Biochemist: We start with a nanobody against a PCRF domain-containing protein from Sphingomonadales, possibly just one domain of it.

The target is: MTNQATTTRRSKWNSALATYTDLSQKLAQAQGPEAEALERAVAAQQDELLDLSSPTLAAVRIKLEVLWEAELDGFDQASEEKRLILEDLSDLGAELGELLV

The starting nanobody is: QVQLQESGGGLVQAGGSLRLSCAASGIILSKNDVAWYRQTPGKQRERIAIIRSIGVIKYVDSVKGRFTISRDDAKNTMYLQMNSLIPEDTAVYYCNLRAVYNRRTVDFWGRGTQVTVSS

In silico complex, binder last:
């Protein structure tokens, strides 16, 4: 059973994530002034995405991955700990999904 | 158990195209960060393209506009479409999957496939 507040929260998140994904894909191949403009647009959309209420644990995981993006490539202890936290969220999200179905 | 197998390398003239494939077994590509690296003799392996687990794609500047990374989840296979090749693209190309495995980050690597671009 889905109430209107829950449906609206998912809808806002899905729309914002779609926009973030589209801008990120355009940025991936962009160069010069176009890349600079897209970088600003992605940063603004990242702020929008992080400001929204998370409808699911998967959305929380995505927020952390976006927020930590530059830090997730390292092999230092902090990078390892962040990757473990993301793994825990994925595992718990799968467990909750199975229980709520 | 995890295996990554590259294919599609070879000799090509400058301006030509190649498509590399990386088939994975024992692990799901779509749930992990997957990337293409390349290495020339005497230099460090360089990441040139990545698909993050959340779907965000990034390239290094030297390949933007020429190379396209993609993934086919049904086939558990990653691709690198390489267009407008130049002699500087000559290298061994490796597919990479970075995963949390036994509570540690592990990089899985293929054996590599040679790409040679003649002028």
């Amino acid at each position: 059973m889905t109430n209107q507040a829950t449906t609206t929260r998912r809808s806002k998140w899905n729309s914002a994530l779609a926009t973030y994904t589209d801008l990120s894909q355009k940025l991936a191949q962009a160069q010069g002034p176009e890349a600079e403009a897209l970088e600003r647009a992605v940063a603004a959309q990242q702020d929008e995405l992080l400001d929204l209420s998370s409808p699911t644990l998967a959305a929380v995981r995505i927020k952390l991955e976006v927020l930590w993006e530059a830090e997730l490539d390292g092999f230092d202890q902090a990078s390892e700990e962040k990757r473990l936290i993301l793994e825990d969220l994925s595992d718990l999200g799968a467990e909750l999904g199975e229980l709520l179905v | 158990q995890v295996q990554l197998q590259e294919s599609g390398g070879g000799l090509v003239q400058a301006g030509g195209s190649l498509r590399l494939s990386c088939a994975a077994s024992g692990i799901i590509l779509s749930k992990n960060d997957v990337a293409w690296y390349r290495q020339t003799p005497g230099k460090q392996r360089e990441r040139i393209a990545i698909i993050r687990s959340i779907g965000v794609i990034k390239y290094v500047d030297s390949v933007k506009g020429r190379f396209t990374i993609s993934r086919d989840d049904a086939k558990n296979t990653m691709y690198l479409q390489m267009n407008s090749l130049i002699p500087e693209d000559t290298a061994v190309y490796y597919c990479n999957l970075r995963a949390v495995y036994n509570r540690r980050t592990v990089d899985f690597w293929g054996r590599g496939t040679q790409v040679t671009v003649s002028s």

How does it sit?

Structural biologist: Every structure and binding effect we discuss is computed, not measured. Numbering runs sequentially along each chain, not by an antibody scheme.

The nanobody lies against a mostly helical surface. In CDR2, V56, I57 and Y59 rest on the target's S24, A28 and Q29, while R52, S53 and K58 meet its acidic E65, E69 and D73. CDR3 covers the target's F75 and the helix from E80 to D88, and the framework adds contacts. This is our working design until another outscores it.

Biochemist: What does V100T do in CDR3?

Structural biologist: It is predicted to bind worse. Valine rests against the target's R83 and E87, whereas threonine keeps only E87. A hydroxyl probably suits the carbon stems of those side chains less than a methyl does.

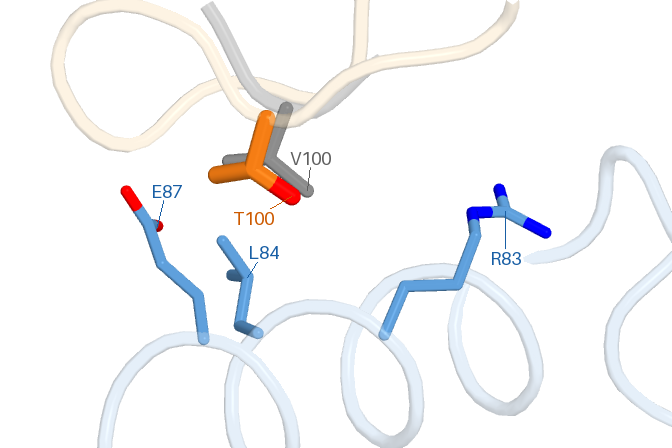
V100T is shown with the old side chain gray, the new one orange, and target residues R83, L84 and E87 blue. The close-ups each come from a single predicted structure, whose polar contacts are dashed; the text counts only contacts that most of the models share.

Biochemist: And R98Y, in the same loop?

Structural biologist: Predicted binding is greatly reduced. The arginine lies against the target's F75 and hydrogen-bonds to its D73 backbone, despite the like charge of target R83 nearby. With tyrosine, no reliable binding arrangement emerges. Perhaps the rigid ring fits poorly where a flexible chain can settle.

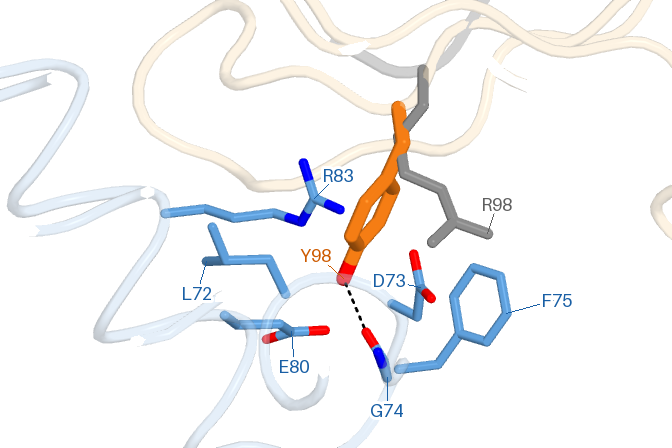
R98Y is shown with target residues including D73, F75 and R83.

Biochemist: What about I54Y and K58H in CDR2, with R103K in CDR3?

Structural biologist: That design scores below the working design. Y54 reaches the target's L17, T21 and I62 and hydrogen-bonds to its E65. However, H58 loses the salt bridge to target E69, and K103 leaves target L84 and D88. Losing those charge pairs may outweigh the gains, though no change is isolated.

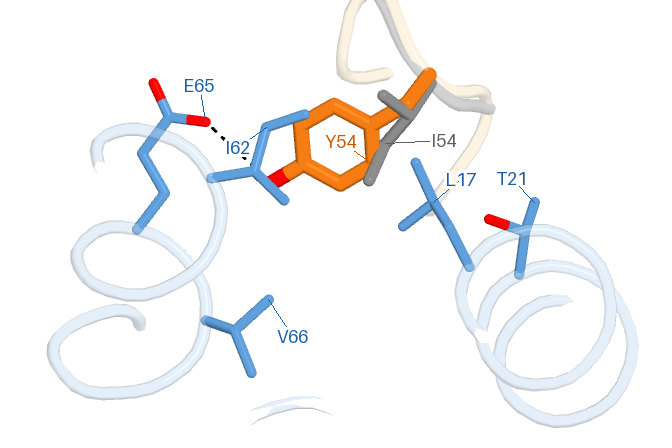
I54Y is shown near target L17, T21, I62 and E65, with the old binder laid onto the new pose.

Biochemist: How does S53R fare in CDR2?

Structural biologist: It is predicted to bind better, and becomes the working design. Serine's hydrogen bond to target E65 gives way to a salt bridge, and the arginine lies along target R61 despite their like charges. The binder's I54, G55 and V56 gain contacts with target I62, Q25 and Y20 respectively, while framework K64 lets go of target A30 and Q31. The charge pair and a more closely seated CDR2 plausibly explain the gain.

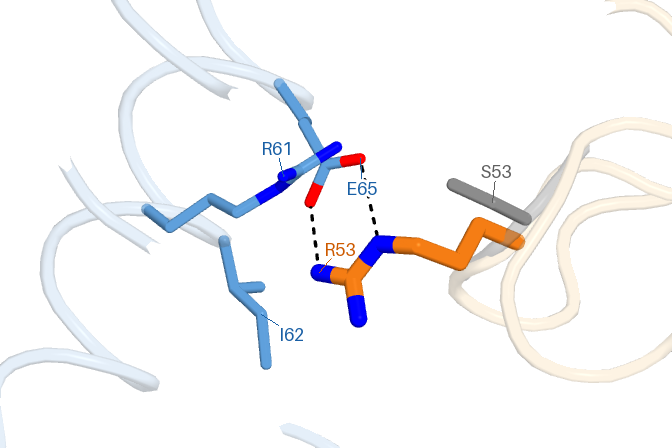
S53R is shown with target R61, I62 and E65.

Biochemist: Suppose we add V34A in CDR1, with R98M and R104K in CDR3?

Structural biologist: The design comes out far behind in the prediction, with no dependable placement. In the working design, V34 makes no steady target contact, R104 only grazes target L84, and R98 engages target D73 and F75. Shrinking V34 might disturb the nanobody's own core, but the contacts cannot assign blame.

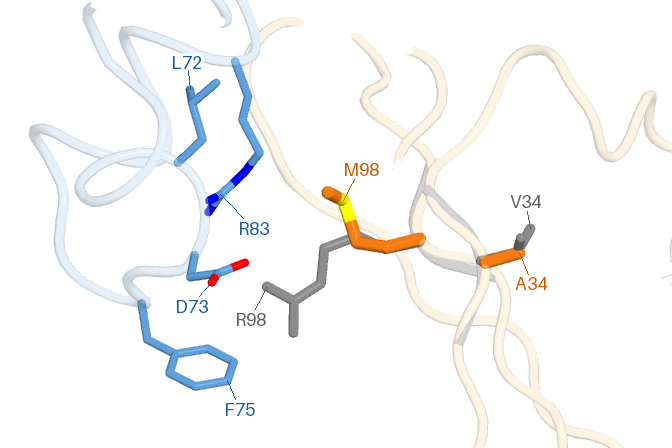
R98M and V34A are laid onto the earlier design's pose, with target L72, D73, F75 and R83.

Biochemist: What about G55E in CDR2, with R103F and T105V in CDR3?

Structural biologist: Predicted binding is much weaker, and the complex is uncertain. Phenylalanine cannot reproduce R103's salt bridge to target D88, and valine lacks the hydroxyl T105 offers target E80 and R83. Glutamate may also crowd the spot where G55's backbone bonds to target Q25. Any of these could contribute.

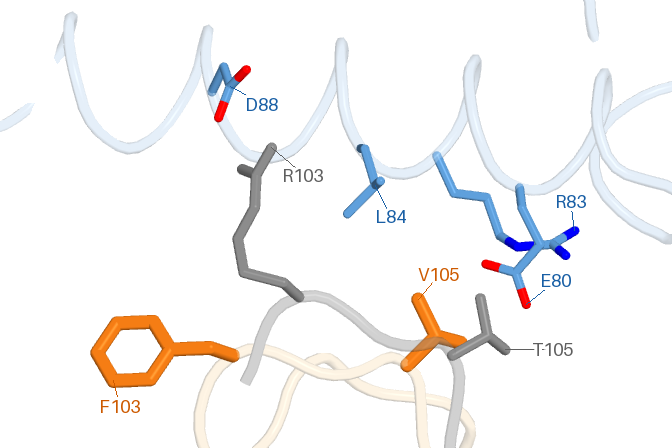
T105V and R103F are laid onto the earlier design's pose, with target E80, R83, L84 and D88.

Biochemist: And I57F and Y59H in CDR2, together with R98N?

Structural biologist: This scores far below the working design. Beforehand, I57 and Y59 cover the target's Q25, A28 and Q29, and R98 leans on its F75. The changes could spoil the fit at both patches, but there is no trustworthy new pose to inspect.

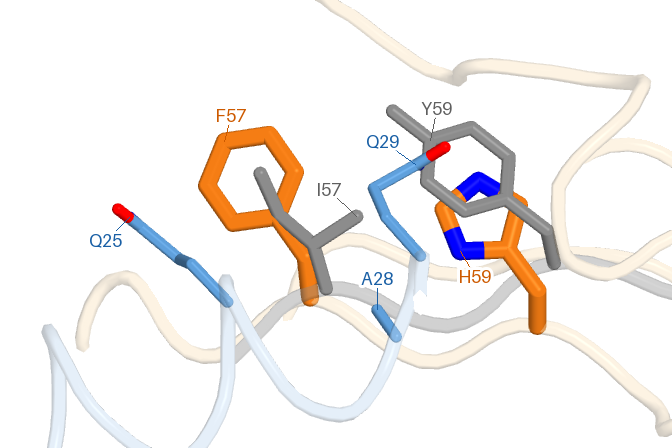
I57F and Y59H are shown with target Q25, A28 and Q29.

Biochemist: What happens with K31E in CDR1, plus R98M and D107M in CDR3?

Structural biologist: Predicted binding is improved, and all three changes enter the working design. M98 gives up the hydrogen bond to target D73 but stays on target F75, without placing a positive charge beside target R83. M107 also reaches F75, where the aspartate had no steady contact. Binder position 31 has no steady partner either way.

Flexible, nonpolar side chains around an aromatic ring are a plausible benefit, though the credit belongs to the group. Evidently R98M can be accommodated, so its earlier showing probably depends on the accompanying residues.

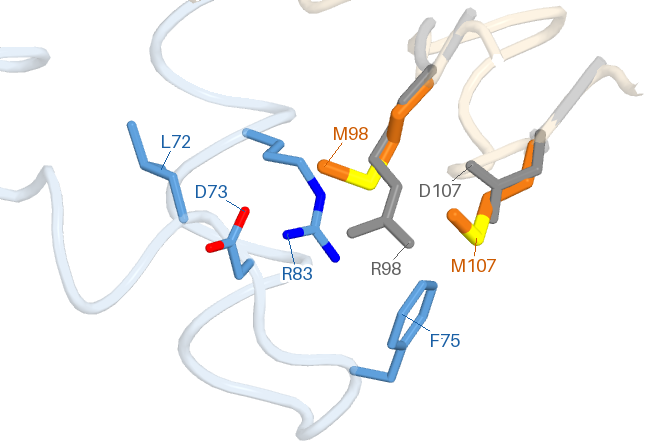
R98M and D107M are shown with target L72, D73, F75 and R83.

Biochemist: What does N102E do in CDR3?

Structural biologist: Predicted binding is essentially unchanged. Neither side chain contacts the target steadily, so the added charge has no evident partner. We keep N102.

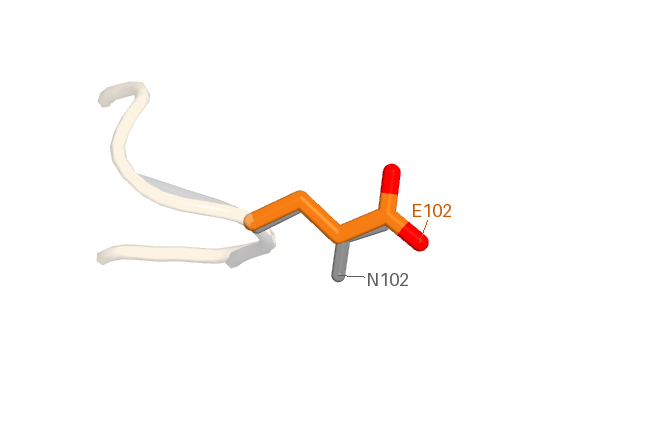
N102E is shown, with no target residue close enough to draw.

Biochemist: How about R52K, I57V and Y59K, all in CDR2?

Structural biologist: Together they come out behind in the prediction. R52 forms salt bridges with target E69 and D73; lysine keeps the D73 bridge but meets E69 through a hydrogen bond to its backbone. The smaller V57 loses target Q25, and K59 trades packing on target A28 and Q29 for a hydrogen bond to Q29. Framework F67 also loses its bond to Q29. Thinner packing and poorer charge pairing may both matter.

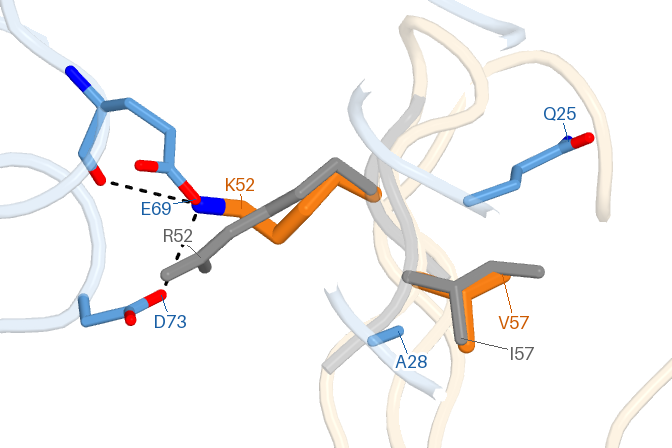
R52K and I57V are shown with target Q25, A28, E69 and D73.

Biochemist: What if R53S restores the original serine?

Structural biologist: The design is predicted to bind much worse. The salt bridge to target E65 reverts to a hydrogen bond, the packing on target R61 goes, and the binder's G55 and I57 both lose target Q25. This single change supports the idea that arginine helps seat the surrounding loop.

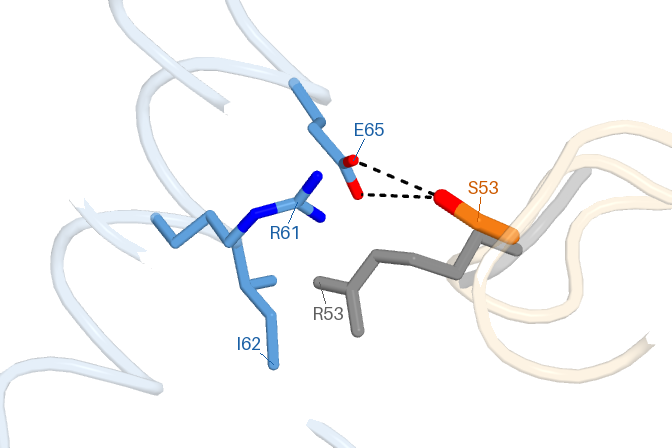
R53S is shown with target R61, I62 and E65.

Biochemist: And R53Y, I54L and R103Y together?

Structural biologist: Predicted binding is sharply reduced, and the nanobody finds no convincing position. Neutral tyrosines cannot replace the arginines' salt bridges to target E65 and D88, which is a likely cause. Leucine might also fit differently from I54 against target I62 and E65.

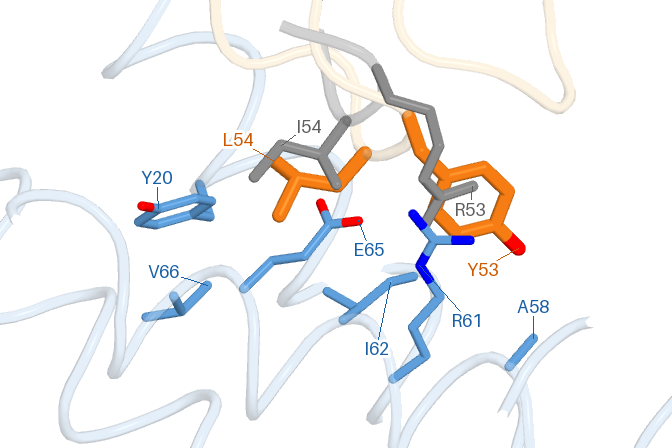
I54L and R53Y are shown with target residues including Y20, R61, I62 and E65.

Biochemist: What does R104K do alone?

Structural biologist: It scores about level with the working design and is not kept. Neither residue has a lasting target contact here. That makes it a less likely culprit in the earlier combination with V34A.

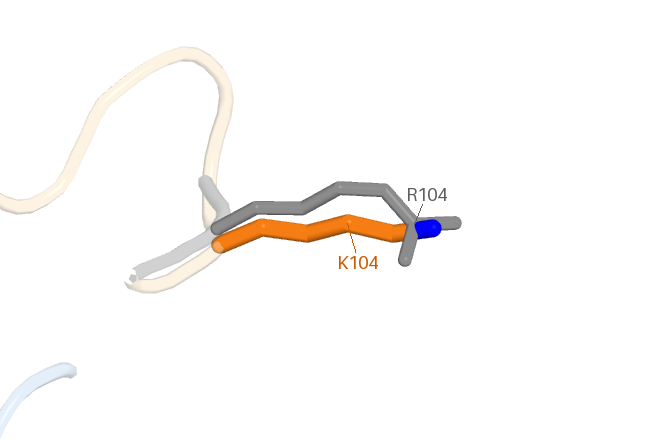
R104K is shown, with no target residue within drawing range.

Biochemist: And L29I in CDR1, combined with N102E and R104K?

Structural biologist: Predicted binding stays about the same. None of these positions steadily engages the target before or after, and the working design stands.

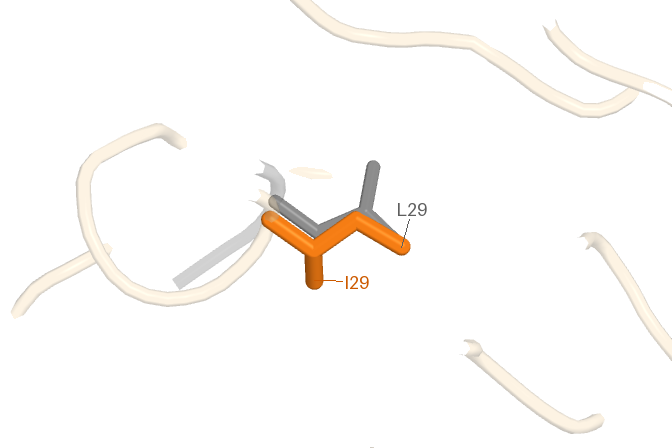
L29I is shown, with no target residue near enough to include.

Biochemist: What about L29I with R53S and V100I?

Structural biologist: That design falls far behind in the prediction. I100 adds target L84 to valine's contacts, and I29 has no steady partner. S53 again lacks the salt bridge to target E65, and the binder's I54 and G55 lose target I62 and Q25, although framework K64 regains its contacts. R53S alone gives a large drop, so it could account for this one, leaving the value of V100I unsettled.

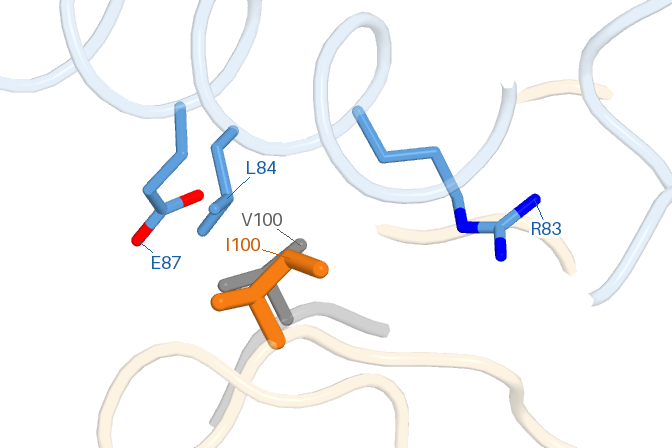
V100I is shown with target R83, L84 and E87.

Biochemist: How do R52K, R103Y and T105F fare?

Structural biologist: They score far below the working design. K52 keeps target D73 but loses E69. Y103 still rests on target L84, but has a hydrogen bond to D88 in place of a salt bridge. F105 lies against target F75 and R83, giving up threonine's hydrogen bonds to E80 and R83. Added aromatic packing apparently does not repay the lost polar interactions.

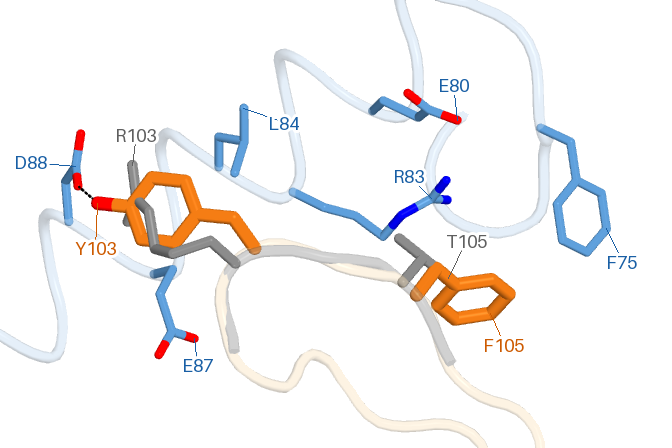
T105F and R103Y are shown with target residues including F75, E80, R83, L84 and D88.

Biochemist: And I54D with R103Y and T105S?

Structural biologist: Predicted binding is far weaker, with no reliable model of the complex. Aspartate puts a negative charge where I54 touches the target's nonpolar I62 and acidic E65, probably a poor match. Tyrosine again removes the charge facing target D88, while serine keeps T105's hydroxyl but lacks its methyl. Their effects cannot be separated.

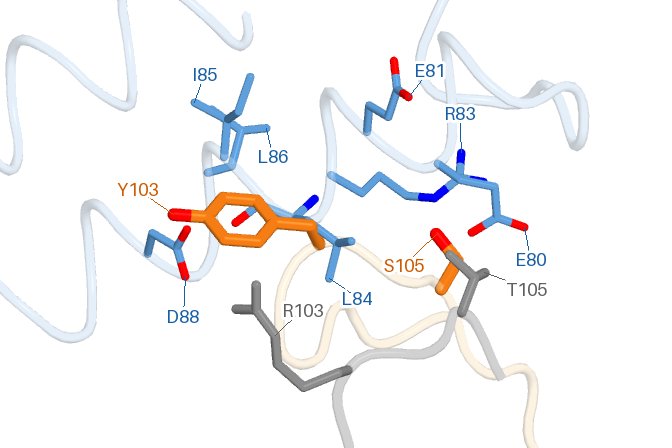
T105S and R103Y are laid onto the earlier design's pose, with target residues including E80, R83, L84 and D88.

Biochemist: What does L29I do alone?

Structural biologist: It leaves predicted binding effectively unchanged and is not adopted. Leucine and isoleucine are chemically similar, and neither holds a target contact here.

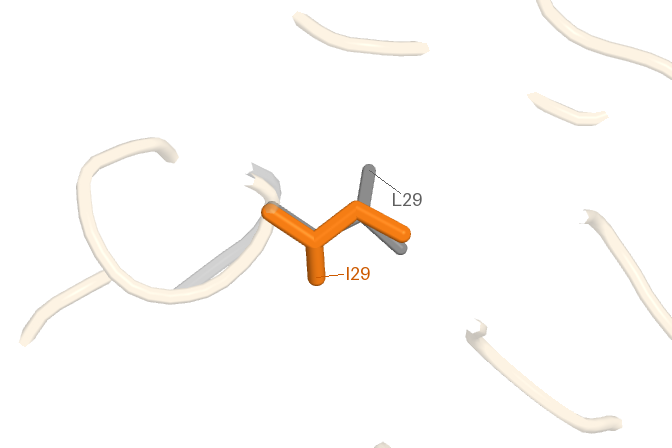
L29I is shown in close-up, with no target residue close enough to appear.

Biochemist: Which design is best overall?

Structural biologist: The one carrying K31E, S53R, R98M and D107M. It is predicted to bind far better than the start, with a confidently modelled interface.

Its sequence is: QVQLQESGGGLVQAGGSLRLSCAASGIILSENDVAWYRQTPGKQRERIAIIRRIGVIKYVDSVKGRFTISRDDAKNTMYLQMNSLIPEDTAVYYCNLMAVYNRRTVMFWGRGTQVTVSS

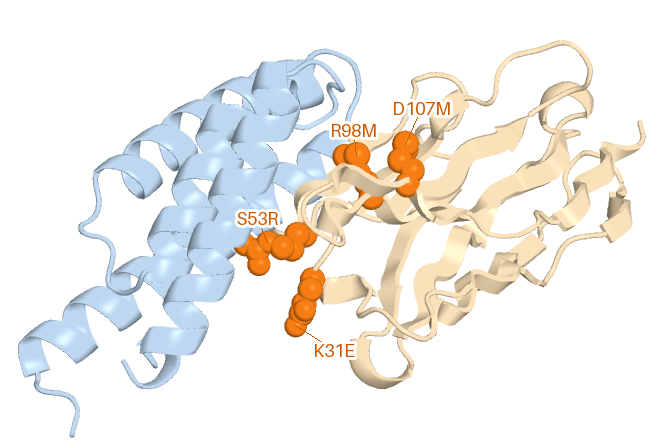
The whole final complex is shown with the target pale blue, the binder pale orange, and side chains differing from the start as orange spheres.

Biochemist: So what does this target want from a binder?

Structural biologist: The predictions favor long, positive side chains facing its acidic residues. The clearest case is binder R53 against target E65. The binder's R47, R52 and K58 pair with the target's E69 and D73 patch, and R103 with its D88, though R47 is never varied and the others change only in combinations.

They also favor fitted packing: binder I54 on target I62, V56, I57 and Y59 along the target helix from Y20 to Q29, V100 on target R83 and E87, and M98 and M107 around target F75. Binder T105 supplies a small hydrogen-bonding partner for target E80 and R83.

The changes tried at binder positions 29, 102 and 104 offer no predicted gain. The predictions argue directly against serine at 53, tyrosine at 98 and threonine at 100. From combined changes, they suggest more tentatively avoiding an acid at 54, a nonpolar residue at 105, or the loss of arginine at 52 or 103.